# Fitting a minibinder to Host specificity protein A

The starting design was a helical minibinder of 79 residues, set against Host specificity protein A from an unclassified Studiervirinae phage. Every structure and outcome here was computed, and none was measured in a lab.

Target, possibly a single domain of the protein: MSYDVYYYKVSAGTEVVHKDDAERYAKAEGQDLERILDVISSMDRVEYYVCKKGTFEVVSMFALTVLEDMHHGKLAAFLADFTFEEYRNLGELAKTRMWYLKRFCETYGLTKYQRSRHLSESRQLVITKEV

Starting binder: DEEYRAALRRIAKAAQDPEQRRRFLRFLDAALRTGDPEALRQFGDAGRLRRAYEEGRLDEVFREPDLERAQRLIEEILR

The binder's second helix lay across a patch rich in aromatic side chains, including the target's Y6, Y8 and F56. Its first helix reached toward the target's D4 and the loop carrying F56, while its third helix and neighboring loops ran alongside the target's strand around Y7. This design served as the first lead, and each mutant was built from the current lead and compared with it.

## Helix 2 and the aromatic patch

The first mutation, F24N, replaced a binder phenylalanine that rested against the target's F56. Predicted affinity was far lower, and the mutant could not be placed reliably. A small polar amide was probably a poor substitute for a ring on this hydrophobic surface.

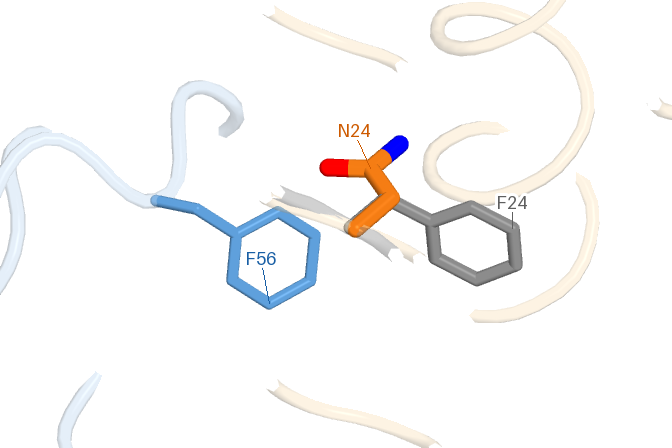
F24N beside the target's F56, with the old side chain in gray, the new one in orange and target residues in blue. Throughout, dashed lines are the polar contacts of just the one model drawn; the description keeps to bonds found in a majority of the models.

The next mutant combined R10Y, Q20P, F27L and D36E. Binder R10 had formed a salt bridge with the target's D4 and a hydrogen bond with Y6, while Q20 and D36 bonded to the target backbone at F56 and K9, respectively. Binder F27 nestled among the target's Y6, H18, Y49, C51, F56 and V58. The mutant was expected to be a much weaker binder. Its position was uncertain, and no single mutation could be blamed.

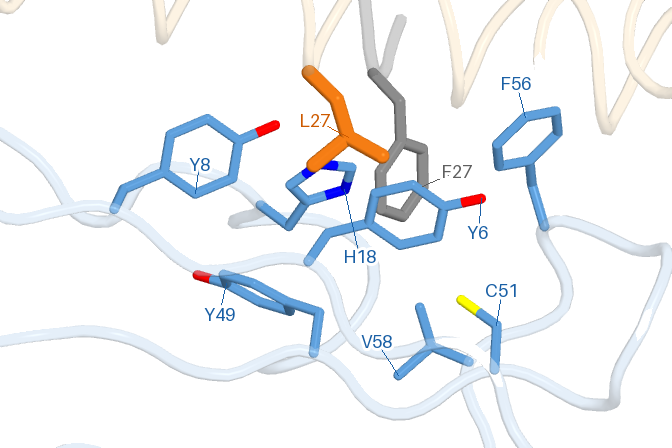
F27L among the target's Y6, H18, Y49, C51, F56 and V58.

F27R put arginine in place of that same enclosed ring. This was predicted to destabilize the complex severely, and no dependable pose emerged. Burying a charge among mostly nonpolar neighbors was the likely cost.

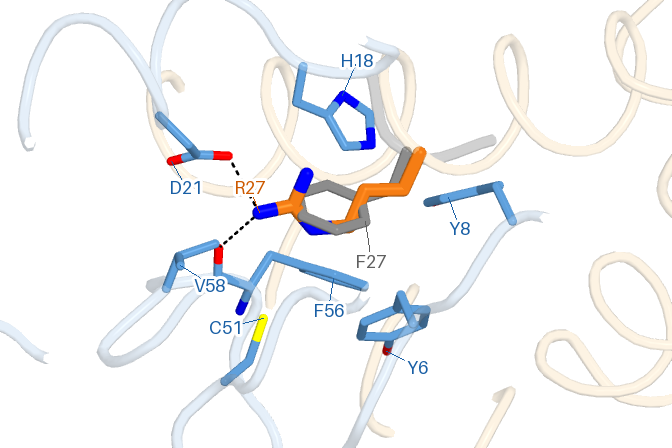
F27R with the target's Y6, H18, D21 and F56.

F27Y added a hydroxyl to the ring and arrived with R33Y, Q42E and F43Y. Binder R33 and Q42 had hydrogen-bonded to the target backbone at V17 and V5, respectively, and binder F43 touched the target's Y6 and F56. The combination was computed to be highly unfavorable. Without a trustworthy pose, the effects of the new hydroxyls and altered charges could not be separated.

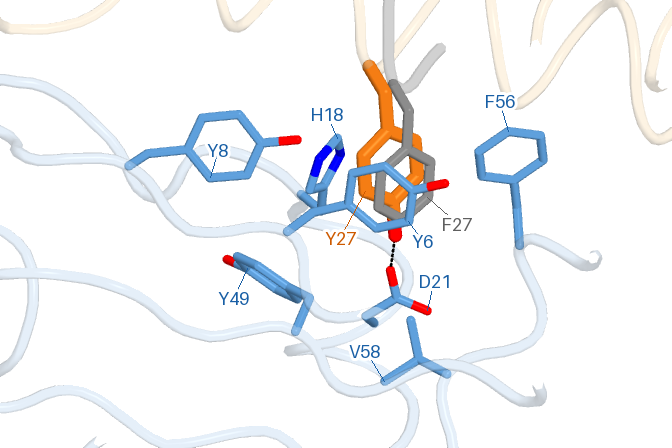
F27Y with the target's Y6, H18, D21 and F56.

A31Y enlarged a binder alanine that only grazed the target's Y8. Predicted affinity fell, and the binding geometry became uncertain. There may have been too little room for another ring.

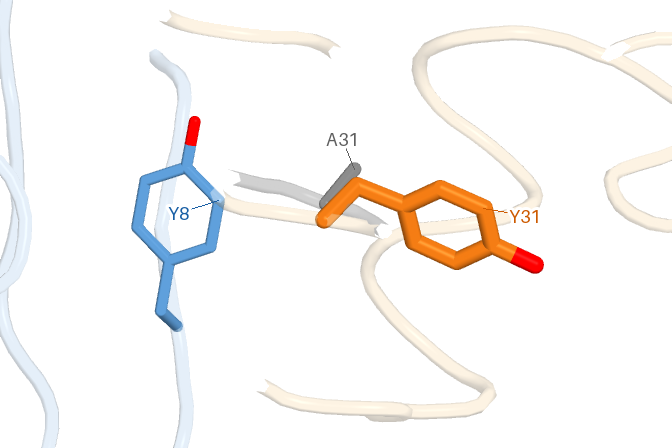
A31Y next to the target's Y8.

F27L was then tried alone, exchanging the ring among the target's Y6, H18 and F56 for a branched chain. The mutant was expected to be a weaker binder and had no well-defined pose. Leucine is hydrophobic, but probably could not fill the site as a flat ring did. The drop was smaller than in the earlier combination, suggesting that its companions there had added to the loss.

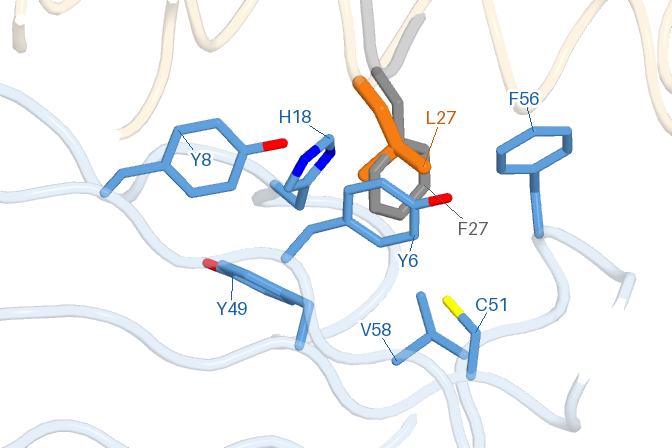
F27L alone, surrounded by the target's Y6, H18, Y49, C51, F56 and V58.

## Along the target's Y7 and Y8

A31T returned to the alanine at the fringe of the target's Y8. It was predicted to stabilize the complex and became the current lead. Threonine leaned against Y8 and hydrogen-bonded to it, although binder A30 lost its contact with that ring. A small hydroxyl-bearing side chain apparently suited this spot better than a bulky one.

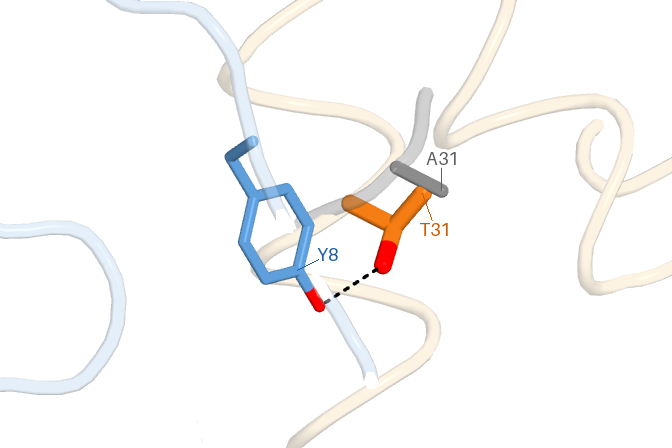
A31T next to the target's Y8.

D36S, Q42R, G44A and I77V came together. Binder D36 had bonded to the backbone of the target's K9, and binder Q42 lay against the target's Y6 and Y7 while bonding to the V5 backbone. Neither G44 nor I77 had a lasting partner on the target. Predicted affinity was higher, and all four mutations were carried forward.

Binder S36 now hydrogen-bonded to the target's Y7, including backbone to backbone. Binder R42 kept the V5 bond and added a salt bridge to the target's D4, and binder R10 settled against the target's G54 and F56. The new charge pair and backbone bonding were plausible contributors, but no mutation was isolated.

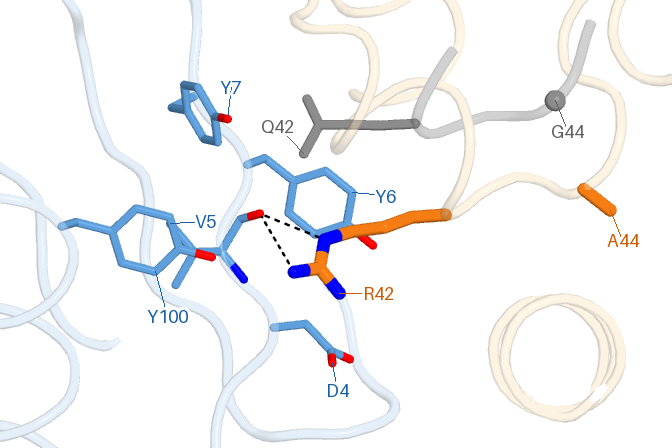
Q42R and G44A with the target's D4, V5, Y6, Y7 and Y100.

T31A restored the original alanine, removing the threonine that still hydrogen-bonded to the target's Y8 but no longer leaned on it. The reversal was computed to be favorable and became the current lead. Alanine itself hardly reached Y8, but binder S36 and A39 gained contact with that ring, and binder T34 met the target's V17. Some contacts were also lost, including a hydrogen bond from binder E38 to the target's Y100. The preferred residue at position 31 seemed to depend on its surroundings, with alanine perhaps letting the revised loop settle closer.

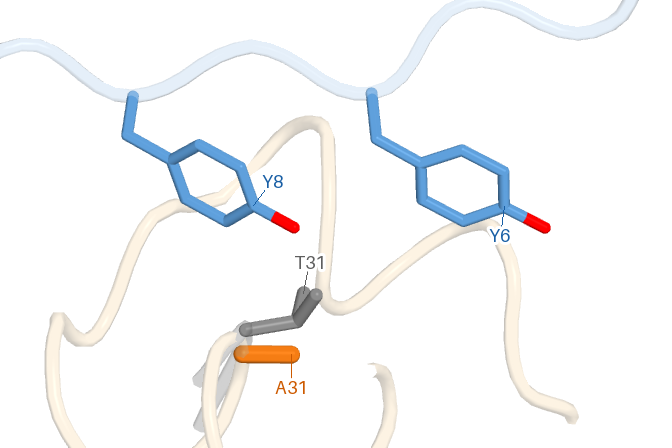
T31A near the target's Y6 and Y8.

E38L swapped out a binder glutamate lying against the target's Y7. The result was expected to be a far weaker binder. Leucine still touched Y7, so the local contact did not explain the drop. However, binder R42 lost its salt bridge to the target's D4 and binder S36 left the target's Y8, suggesting a shift along this edge.

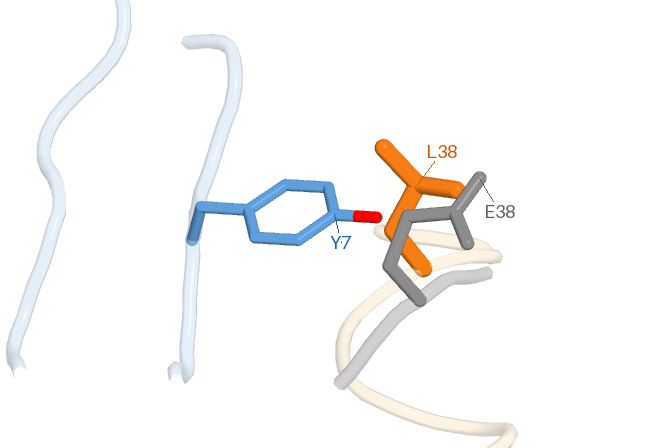
E38L against the target's Y7.

## Around the target's D4 and F56

One mutant carried R10I, R23E, F24I and R26K. Binder R10 had linked the target's D4, Y6, G54 and F56. Binder R23 and F24 both touched the target's F56, with R23 also near the like-charged target R24. Binder R26 hydrogen-bonded to the target's H18 and formed salt bridges with D20 and D21. Predicted affinity dropped steeply, and no reliable pose remained. Any relief of charge repulsion was presumably outweighed by the other disruptions.

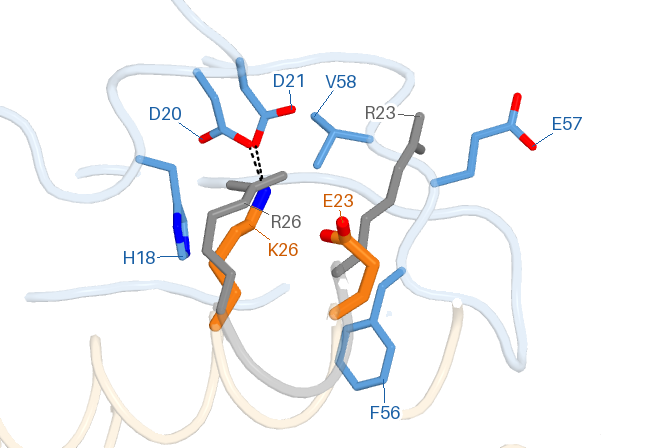
R26K and R23E with the target's H18, D20, D21 and F56.

R10N, R22A, R42I and F43L removed both binder arginines paired with the target's D4, another that skimmed the target's D20, and the ring touching the target's Y6 and F56. Together they were predicted to destabilize the complex greatly. Binder N10 still hydrogen-bonded to the target's D4 and Y6, but both D4 salt bridges were gone. Binder L43 no longer reached the target's F56, and binder R26 lost the target's H18 and D20. The damage may have been shared among these losses.

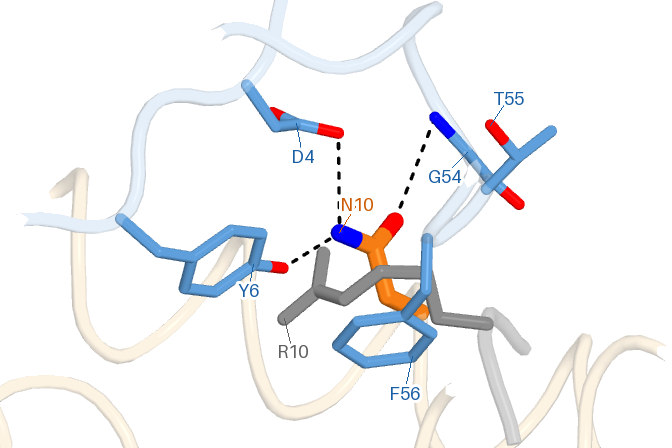
R10N with the target's D4, Y6, G54, T55 and F56.

Next came Q20I, F24W, F27Y and R42Y. Binder Q20 had bonded to the backbone of the target's F56, binder F24 and F27 touched its ring, and binder R42 paired with the target's D4. This set was computed to be strongly unfavorable. Binder W24 kept contact with F56, and binder Y27 gained a hydrogen bond to the target's D21 while losing V58. The Q20 hydrogen bond and R42 salt bridge disappeared, and the larger rings apparently did not compensate.

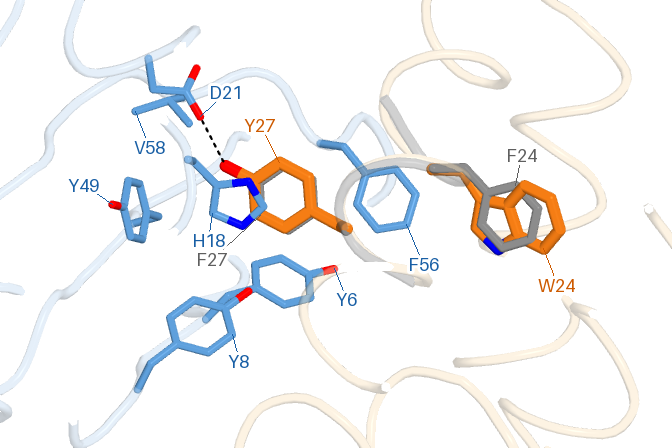
F27Y and F24W with the target's Y6, H18, D21 and F56.

R10L changed only the helix 1 arginine that bonded to the target's D4 and Y6. Predicted affinity was lower. Leucine lay along the target's G54, T55 and F56 but could make neither polar interaction, suggesting that arginine's charged tip mattered beyond the surface its chain covered.

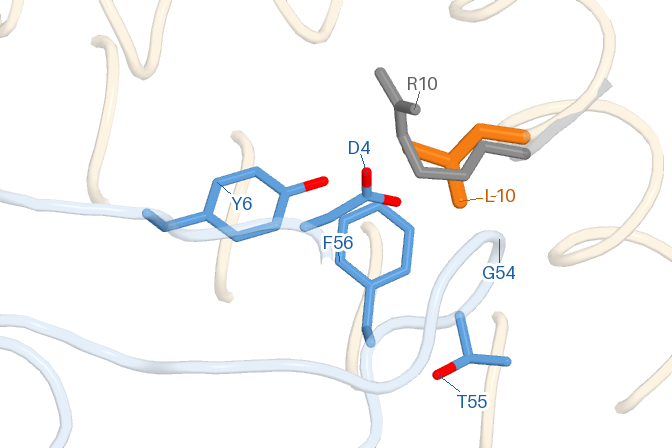
R10L with the target's D4, Y6, G54, T55 and F56.

R10W, A14G, F27E and E38K altered the same arginine, an alanine against the target's F56, the enclosed phenylalanine and the glutamate beside the target's Y7. A much weaker binder was expected, and its placement was unresolved. An acid in the hydrophobic site was one suspect, though glycine could also have loosened helix 1.

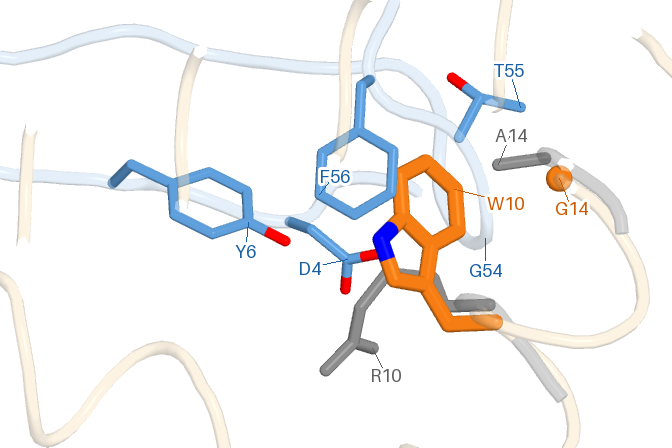
R10W and A14G laid onto the earlier design's pose, near the target's D4, Y6 and F56.

R10A, F27E, A30V and R42G replaced both partners of the target's D4, the enclosed ring and an alanine touching the target's Y8. These mutations were predicted to be heavily destabilizing and gave no dependable pose. Losing charge pairs and aromatic packing together could account for that, leaving valine's own effect unknown.

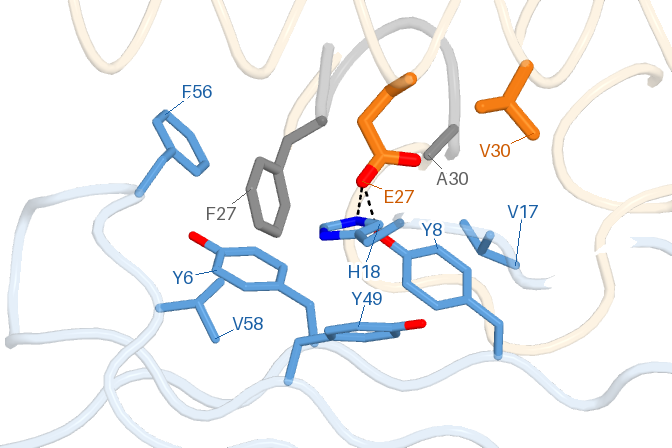
F27E and A30V with the target's Y6, Y8, H18 and F56.

F43N tested the binder loop residue spanning the target's Y6 and F56. Predicted affinity fell sharply. Asparagine reached only Y6, while binder T34 and S36 lost their respective contacts with the target's V17 and Y8. The phenylalanine had probably both bridged the target rings and steadied this side of the binder.

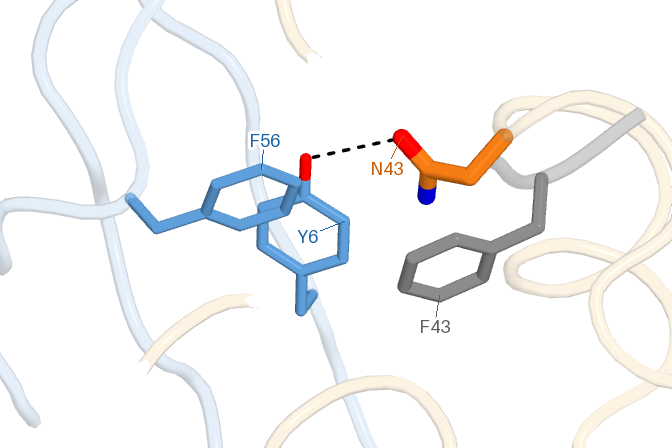
F43N with the target's Y6 and F56.

## The rim at V17 and its neighbors

R33W replaced a binder arginine that by now only brushed the target's V17. Predicted affinity was essentially unchanged, so the current lead stayed. Tryptophan rested on the target's T14 and V17, but extra contact at this edge apparently added little.

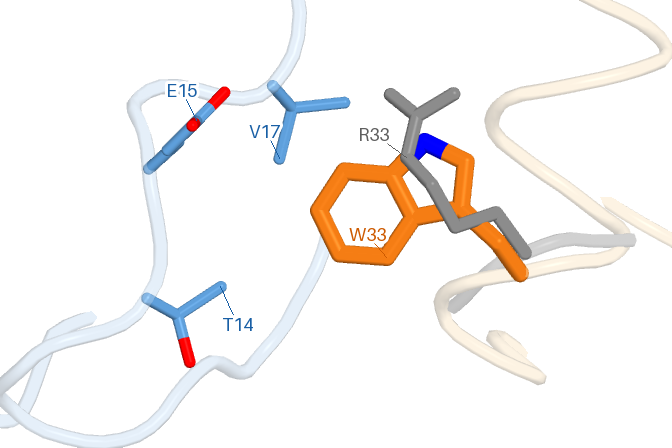
R33W with the target's T14, E15 and V17.

T34H changed a binder threonine touching the target's Y8 and V17. It came with R10S, E38L and F43V, at the residues facing the target's D4, Y7 and F56, respectively. The mutant was computed to be very unfavorable. Binder H34 and L38 kept their local contacts, but S10 touched only the target's G54, and V43 had no consistent partner. Since changes at 10, 38 and 43 had each lowered predicted affinity alone, histidine could not be judged.

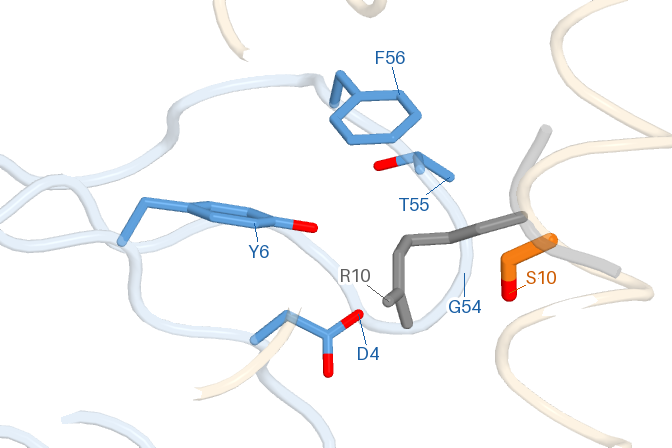
R10S with the target's D4, Y6, G54, T55 and F56.

## The whole interface

The best design overall was the lead produced by T31A, differing from the start by D36S, Q42R, G44A and I77V. It was expected to be a far stronger binder than the starting design, and its interface was modelled with confidence.

Final binder: DEEYRAALRRIAKAAQDPEQRRRFLRFLDAALRTGSPEALRRFADAGRLRRAYEEGRLDEVFREPDLERAQRLIEEVLR

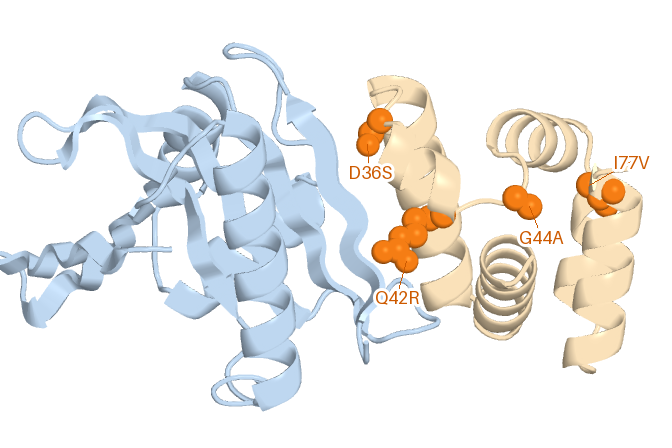
The final complex, with the target in pale blue, the binder in pale orange and side chains that differ from the start as orange spheres.

## What this target wants

The predictions favored phenylalanines at binder positions 24, 27 and 43, gathered around the target's F56, with the latter two also meeting its Y6. Asparagine at 24 or 43, and arginine or leucine at 27, each lowered predicted affinity. Other aromatic residues at these positions appeared only in combinations, all computed to be unfavorable.

Around that core, the predictions favored arginine at binder position 10 to engage the target's D4 and Y6, and glutamate over leucine at 38. Binder R42, also paired with D4, and S36, bonded to the target's Y7 backbone, were supported as part of a group. Binder R26 complemented the target's acidic D20 and D21, though it was never varied alone.

Binder position 31 did best when small, with alanine preferred in the final setting, while 33 tolerated tryptophan without a predicted gain. The changes to avoid, by these predictions, were putting charge or small polar groups into the aromatic core, crowding the target's Y8, and trading the charged residues at binder positions 10 and 38 for hydrophobic ones.